# Design review: a nanobody against urease subunit gamma

The nanobody covers a mostly helical face of urease subunit gamma from Streptococcus salivarius, together with the edge of a neighbouring strand. In the starting design, CDR2 runs along that strand, while CDR1 and CDR3 lie against the helices and nearby loops.

Target sequence: MQLTMREQEKMMISLAAMIAQRRKDKGIKLNHPEAVALITDYVLEGAREGKTVAQLMDEARNLLTREDVMEGIAEMIPMIQVEATFTDSTKLVTVHDPIQ

Starting nanobody: EVQLVESGGGVVQPGGSLRLSCAASGFTSELQFEYWYRQAAGIERELIASIFNTTISVYVKSVKGRFTISRDNSENTMYLQMNSLRAEDTGLYYCAKFSEFFSDSPLPLISQIDYWGQGTLVTVSS

This is the structural model for those sequences.
């Protein structure tokens, strides 16, 4: 395999997010790793799309509600930090209380 | 042989800092969520932070803003930097790994953790 470790983790996150989105669309409540993957993938893709850190910090809070996740998951994820590559540099995106 | 070894625990005053380490050996892959749990006397182990490689870190409410989880891939070691320590942070701190990633498993429950370390004791006392 010619993928770097970072490329492999991004592929894993992307696949996990696609599975999680499919489950959410069916009305299946998401677990901890599924919720994290959806939020993370949004940030990673948004950085590639040219969105700013400020845009992503705000927009990522609109992906999931408490009804989308299993009981207790929102309280387990009060803060997620995602290292994302933007066009000019790698930056840390912090999303507070992403599950409303 | 797969092993997790915690270190860095000790006695510290309130407001102090400690850095915990979790050294891993015998693992063939680094693409897993890794966790810090803690256990106070008479209480079940509780999740406090998780990390996925160097990309994702997640913190519970009681430690956000005070603790930082990080990872050194070259040393295959996870760290927990604990700042602004309080008496209620006293307990036995465990690192853990979960081998399945997003399969049909619902949550990273204690019963689903594949590998635990032996724990390192943190005591915060005035």
């Amino acid at each position: 395999m010619q993928l770097t470790m970072r490329e492999q983790e991004k592929m894993m996150i992307s696949l996990a997010a696609m599975i999680a989105q499919r489950r959410k669309d069916k009305g299946i409540k998401l677990n901890h790793p599924e919720a994290v993957a959806l939020i993370t993938d949004y940030v990673l893709e948004g950085a590639r799309e040219g969105k700013t850190v400020a845009q992503l910090m705000d927009e990522a809070r609109n992906l999931l509600t408490r009804e989308d996740v299993m009981e207790g998951i929102a309280e387990m994820i009060p803060m997620i930090q995602v290292e994302a590559t933007f066009t000019d540099s790698t930056k840390l995106v912090t999303v507070h209380d992403p599950i409303q | 042989e797969v092993q997790l070894v915690e270190s860095g625990g000790g006695v510290v005053q309130p407001g102090g800092s400690l850095r915990l380490s979790c050294a891993a050996s015998g693992f063939t892959s680094e693409l897993q969520f890794e966790y810090w749990y803690r256990q106070a006397a008479g209480i079940e182990r509780e999740l406090i932070a998780s990390i996925f490689n160097t990309t994702i870190s997640v913190y519970v409410k009681s430690v956000k803003g005070r603790f930082t989880i990080s990872r050194d891939n070259s040393e295959n070691t996870m760290y927990l930097q604990m700042n602004s320590l309080r008496a209620e942070d006293t307990g036995l701190y465990y690192c853990a790994k979960f081998s399945e990633f997003f399969s049909d498993s619902p949550l990273p429950l204690i019963s689903q953790i594949d590998y635990w370390g032996q724990g390192t004791l943190v005591t915060v006392s005035s």

All structures and binding outcomes here are predictions, not measurements. Residues are numbered sequentially along each chain, without an antibody numbering scheme.

## 1. L31H and N53H

In the starting design, L31 of CDR1 rests against target M5, Q8, E9 and M12, and N53 of CDR2 hydrogen-bonds to target E9. With histidine at both positions, the variant ranks far lower, and the start remains the current lead. The model finds no reliable placement for it. Two bulky, polar rings may fit poorly along this helix, but neither can be blamed alone.

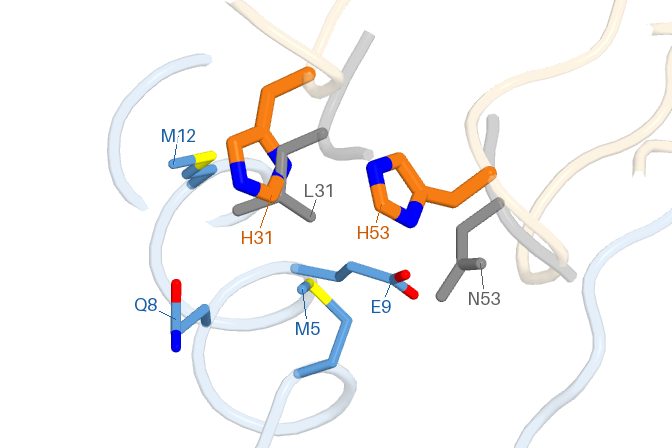
L31H and N53H beside target M5, Q8, E9 and M12, with old side chains in gray, new ones in orange and target residues in blue. Dashes in these pictures mark polar contacts in a single prediction; the description keeps to bonds found in a majority of the models.

## 2. I56T and V58T

Threonine replaces two hydrophobic CDR2 residues: I56, which touches target I13, V36, T40 and I80, and V58, which touches target V36, I77 and I80. This variant is a better predicted binder and becomes the current lead.

T56 sits against target V36, I80 and V82 and hydrogen-bonds to T40, while T58 stays on target I77 and I80. Threonine keeps the branched shape that suits a strand and adds a hydroxyl. The new bond may explain the gain, although the mutations are not tested separately.

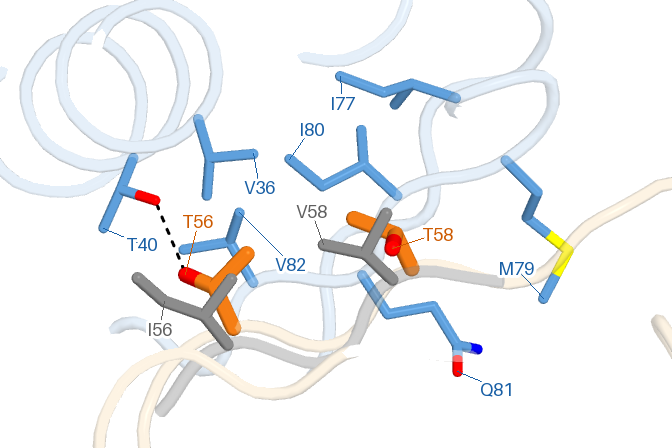
I56T and V58T among target V36, T40, I77, I80 and V82.

## 3. S57Q and P108S

S57 in CDR2 pairs its backbone with that of target Q81, and P108 in CDR3 leans on target M76. Changing them to glutamine and serine gives a variant that scores below the current lead. Q57 keeps the pairing, and S108 hydrogen-bonds to target N31 instead of touching M76. Losing proline's stiffness and nonpolar contact may outweigh that bond, though glutamine could also contribute.

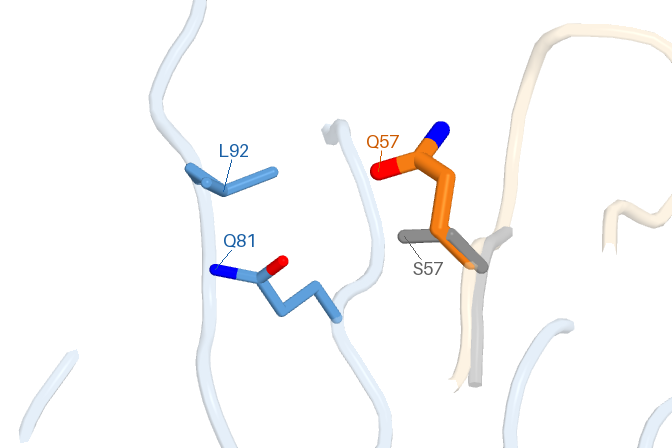
S57Q with target Q81 and L92.

## 4. Y59F

This mutation removes the hydroxyl from Y59 in CDR2, which lies against target M79 and shares a backbone hydrogen bond with it. By the model, the variant is less likely to bind. F59 retains both interactions, so the local contacts do not explain the drop.

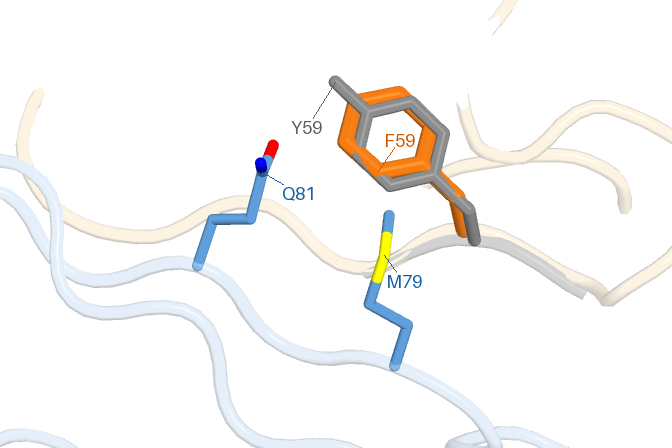
Y59F next to target M79 and Q81.

## 5. P106Q

P106 in CDR3, which contacts target M70, becomes glutamine. The variant ranks higher and is carried forward. Q106 still meets M70, while binder D104 gains a salt bridge to target R23 and binder L109 reaches target H32. Binder F101 loses its contacts with target N31 and P33. Removing the proline plausibly lets the loop settle into a more favorable arrangement.

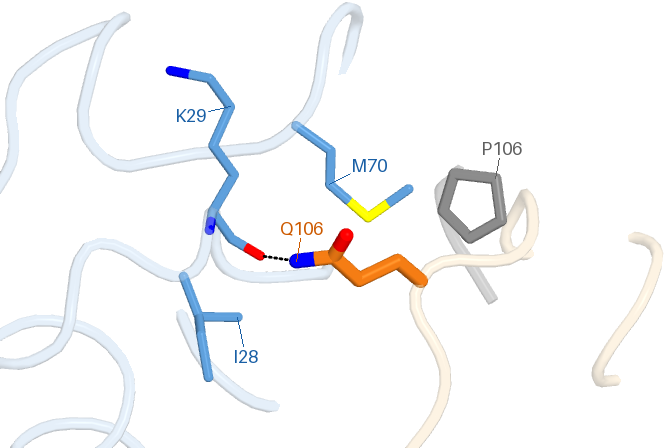
P106Q with target I28, K29 and M70.

## 6. S57L, Y59I and S103T

All three original residues hydrogen-bond through the backbone: S57 and Y59 in CDR2 to target Q81 and M79, and S103 in CDR3 to target N31. The triple variant is a far poorer predicted binder than the current lead. Its position on the target is uncertain, leaving no contacts to interpret. Side chains that branch close to the backbone at 59 and 103 might disturb those bonds, but the cause is unresolved.

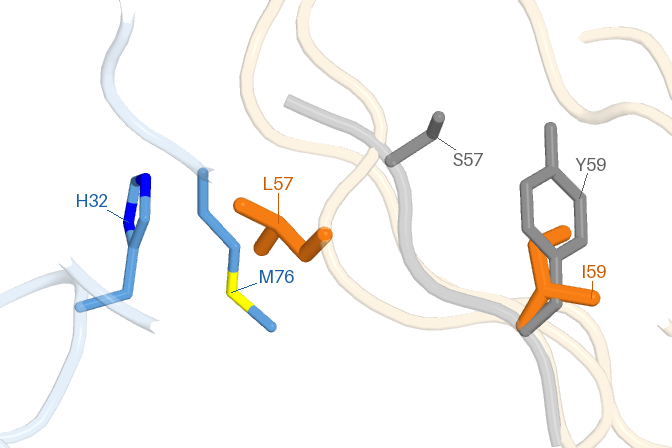
S57L and Y59I near target H32 and M76, with the preceding binder superimposed on the variant's pose.

## 7. L31F and S105Y

Aromatic rings replace L31 in CDR1, now touching target M12, and S105 in CDR3, which has a backbone hydrogen bond with target N31. The result ranks lower than the current lead. F31 reaches target M12 and A16, but Y105 loses the bond and only grazes target M70. Binder T55 also loses contact with target I13 and L44, so the larger residues may shift the fit more widely.

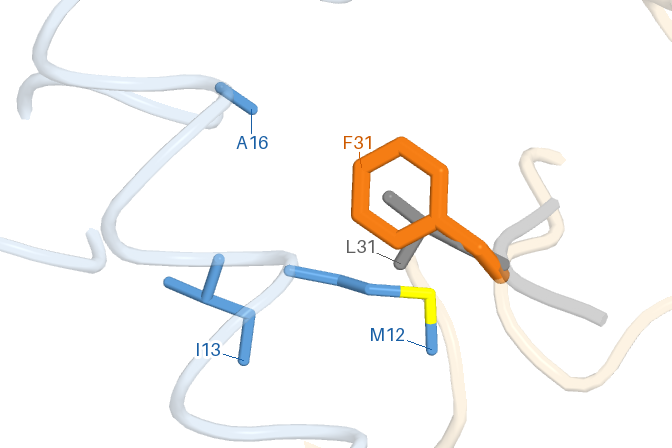
L31F beside target M12, I13 and A16.

## 8. F33M

F33 in CDR1 covers target P33 and V36. With methionine there, the variant scores above the current lead and replaces it. M33 covers the same residues, while binder N53 regains its hydrogen bond to target E9 and binder F101 returns to target P33. A flexible hydrophobic chain probably fits this patch with less constraint on its neighbours than a rigid ring.

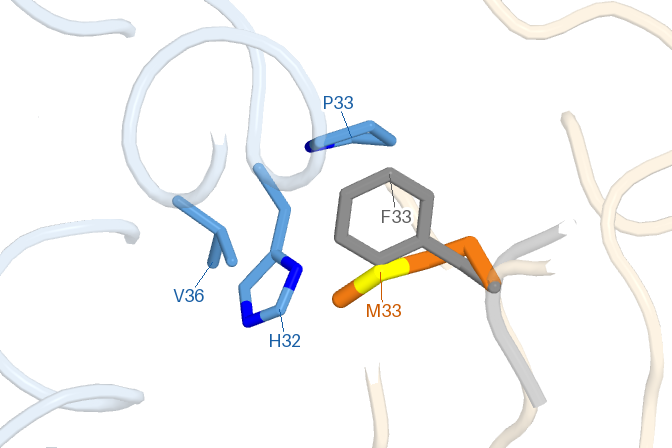
F33M with target H32, P33 and V36.

## 9. P108I

P108 in CDR3, by now only in glancing contact with target M70, becomes isoleucine. The model rates this variant far less likely to bind and cannot place it with confidence. Since the proline touches so little, its likely role is to shape the loop. That would also fit the drop in variant 3, which has serine here.

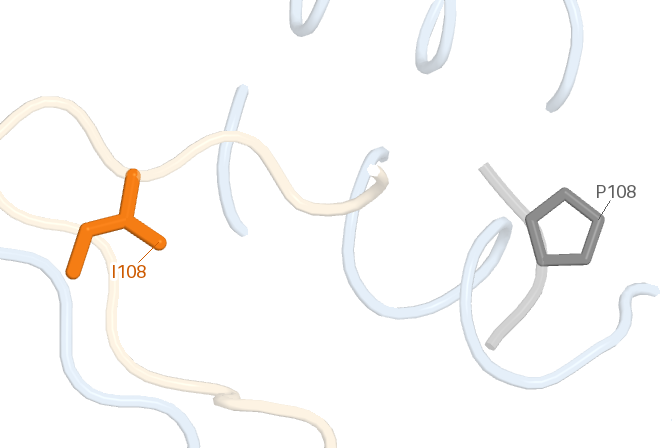
P108I, with the preceding binder superimposed on the variant's pose and no target residue near enough to draw.

## 10. N53Q

This mutation lengthens N53 in CDR2, a hydrogen-bond partner of target E9, by one carbon. The ranking is about the same, and the current lead stays. Q53 touches target E9 and I13 without the bond, while binder T54 and T55 form hydrogen bonds to E9. These neighbours appear able to compensate.

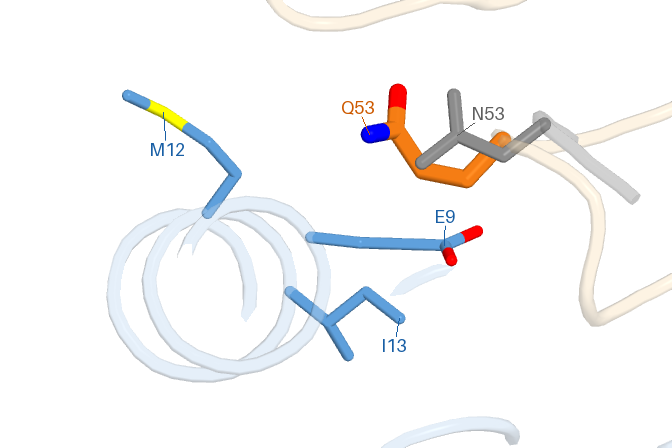
N53Q beside target E9, M12 and I13.

## 11. F52L and S57A

Two CDR2 residues shrink: F52, which lies across target I13, V36, A37 and T40, and S57, the backbone partner of target Q81. The variant scores roughly level with the current lead and is not adopted. L52 keeps those contacts except A37, and A57 preserves the pairing. Leucine seems large enough for this patch, and a backbone bond needs no serine hydroxyl.

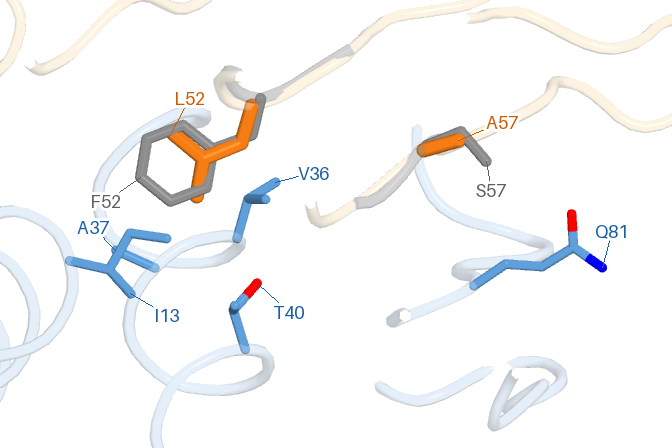
F52L and S57A with target I13, V36, A37, T40 and Q81.

## 12. F52L, S57A and S103P

The same pair is combined with proline in place of CDR3 residue S103, which now only brushes target R23 and N31. This variant is a better predicted binder, and all three mutations enter the current lead.

L52 and A57 make the contacts seen in variant 11, and P103 meets target P33. Because the pair alone changes little, the gain points to S103P, at least in this background. Proline may hold the loop in a suitable shape as well as supplying a nonpolar contact.

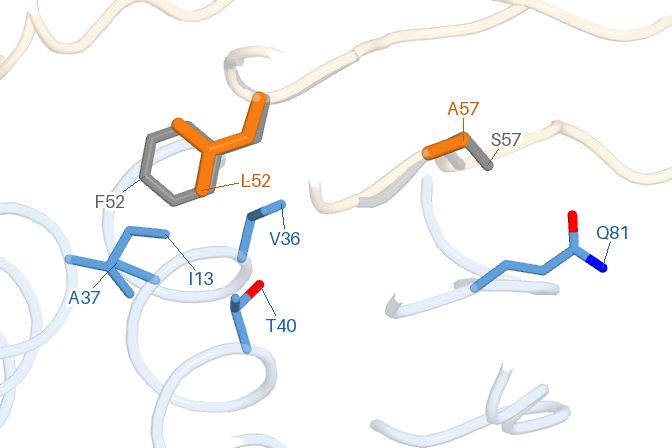
F52L and S57A in the triple variant, with target I13, V36, A37, T40 and Q81.

## 13. T55I

T55 in CDR2 hydrogen-bonds to target R6 and E9, touches I13 and L44, and pairs with the backbone of E83. Isoleucine leaves predicted binding essentially unchanged and is not kept. I55 retains the backbone pairing and rests against target R6 and E9. Packing seems to make up for the lost side-chain hydrogen bonds.

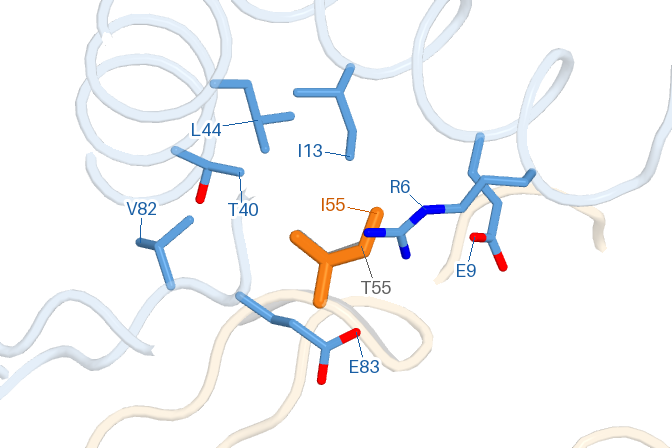
T55I among target R6, E9, I13, L44 and E83.

## 14. N53L

In the current lead, N53 of CDR2 touches target E9 without a hydrogen bond. The leucine variant ranks about equally, so asparagine stays. L53 contacts target E9 and I13, and binder T54 bonds to E9. As with glutamine, the result suggests that E9 does not depend on this position for a polar partner.

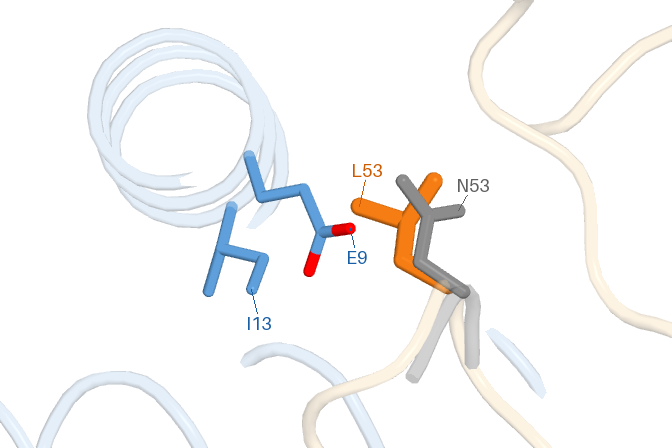
N53L beside target E9 and I13.

## 15. A57M

A57 in CDR2, paired with the backbone of target Q81, becomes methionine. The variant scores on a par with the current lead and does not replace it. M57 makes the same bond, and its longer side chain appears to add little. Binder P103 loses contact with target P33 here, as in variants 13 and 14, without evident cost. That favors loop shape as the reason for the proline's benefit.

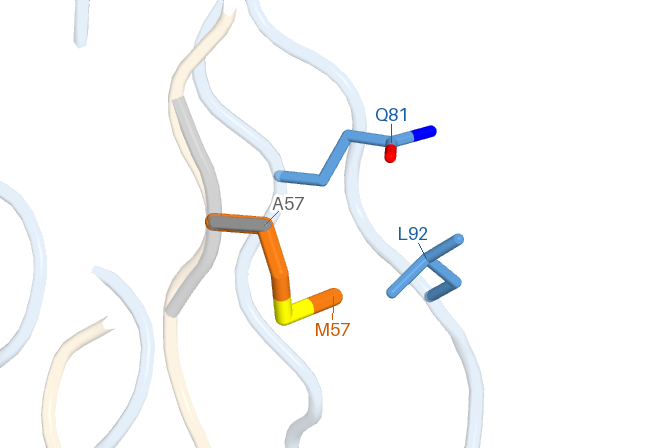
A57M with target Q81 and L92.

## The final design and what the target wants

Variant 12 is the best design overall and a far better predicted binder than the start, with a confidently modelled interface. It carries F33M, F52L, I56T, S57A, V58T, S103P and P106Q.

Final nanobody: EVQLVESGGGVVQPGGSLRLSCAASGFTSELQMEYWYRQAAGIERELIASILNTTTATYVKSVKGRFTISRDNSENTMYLQMNSLRAEDTGLYYCAKFSEFFPDSQLPLISQIDYWGQGTLVTVSS

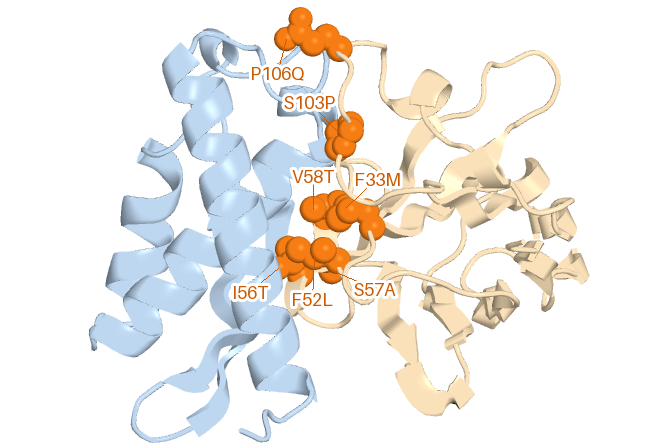
The final complex, with the target in pale blue, the binder in pale orange and side chains that differ from the start as orange spheres.

The predictions favor a CDR2 whose backbone at 55, 57 and 59 pairs with target E83, Q81 and M79. Position 55 accepts threonine or isoleucine, 57 accepts serine, alanine or methionine, and 59 prefers tyrosine to phenylalanine. Threonines at 56 and 58 are favored as a pair, covering target I80 and offering a hydroxyl to target T40. The nonpolar patch around target I13, P33 and V36 suits methionine at binder position 33 and leucine or phenylalanine at 52.

In CDR3, the favored design sets F101 and F102 against target A16 and pairs D104 with target R23. Proline placement matters: the model prefers it at 103 and 108, but favors glutamine at 106. The predictions argue against replacing binder P108, and against the combinations L31H with N53H, L31F with S105Y, and S57L with Y59I and S103T, whose individual effects remain unknown.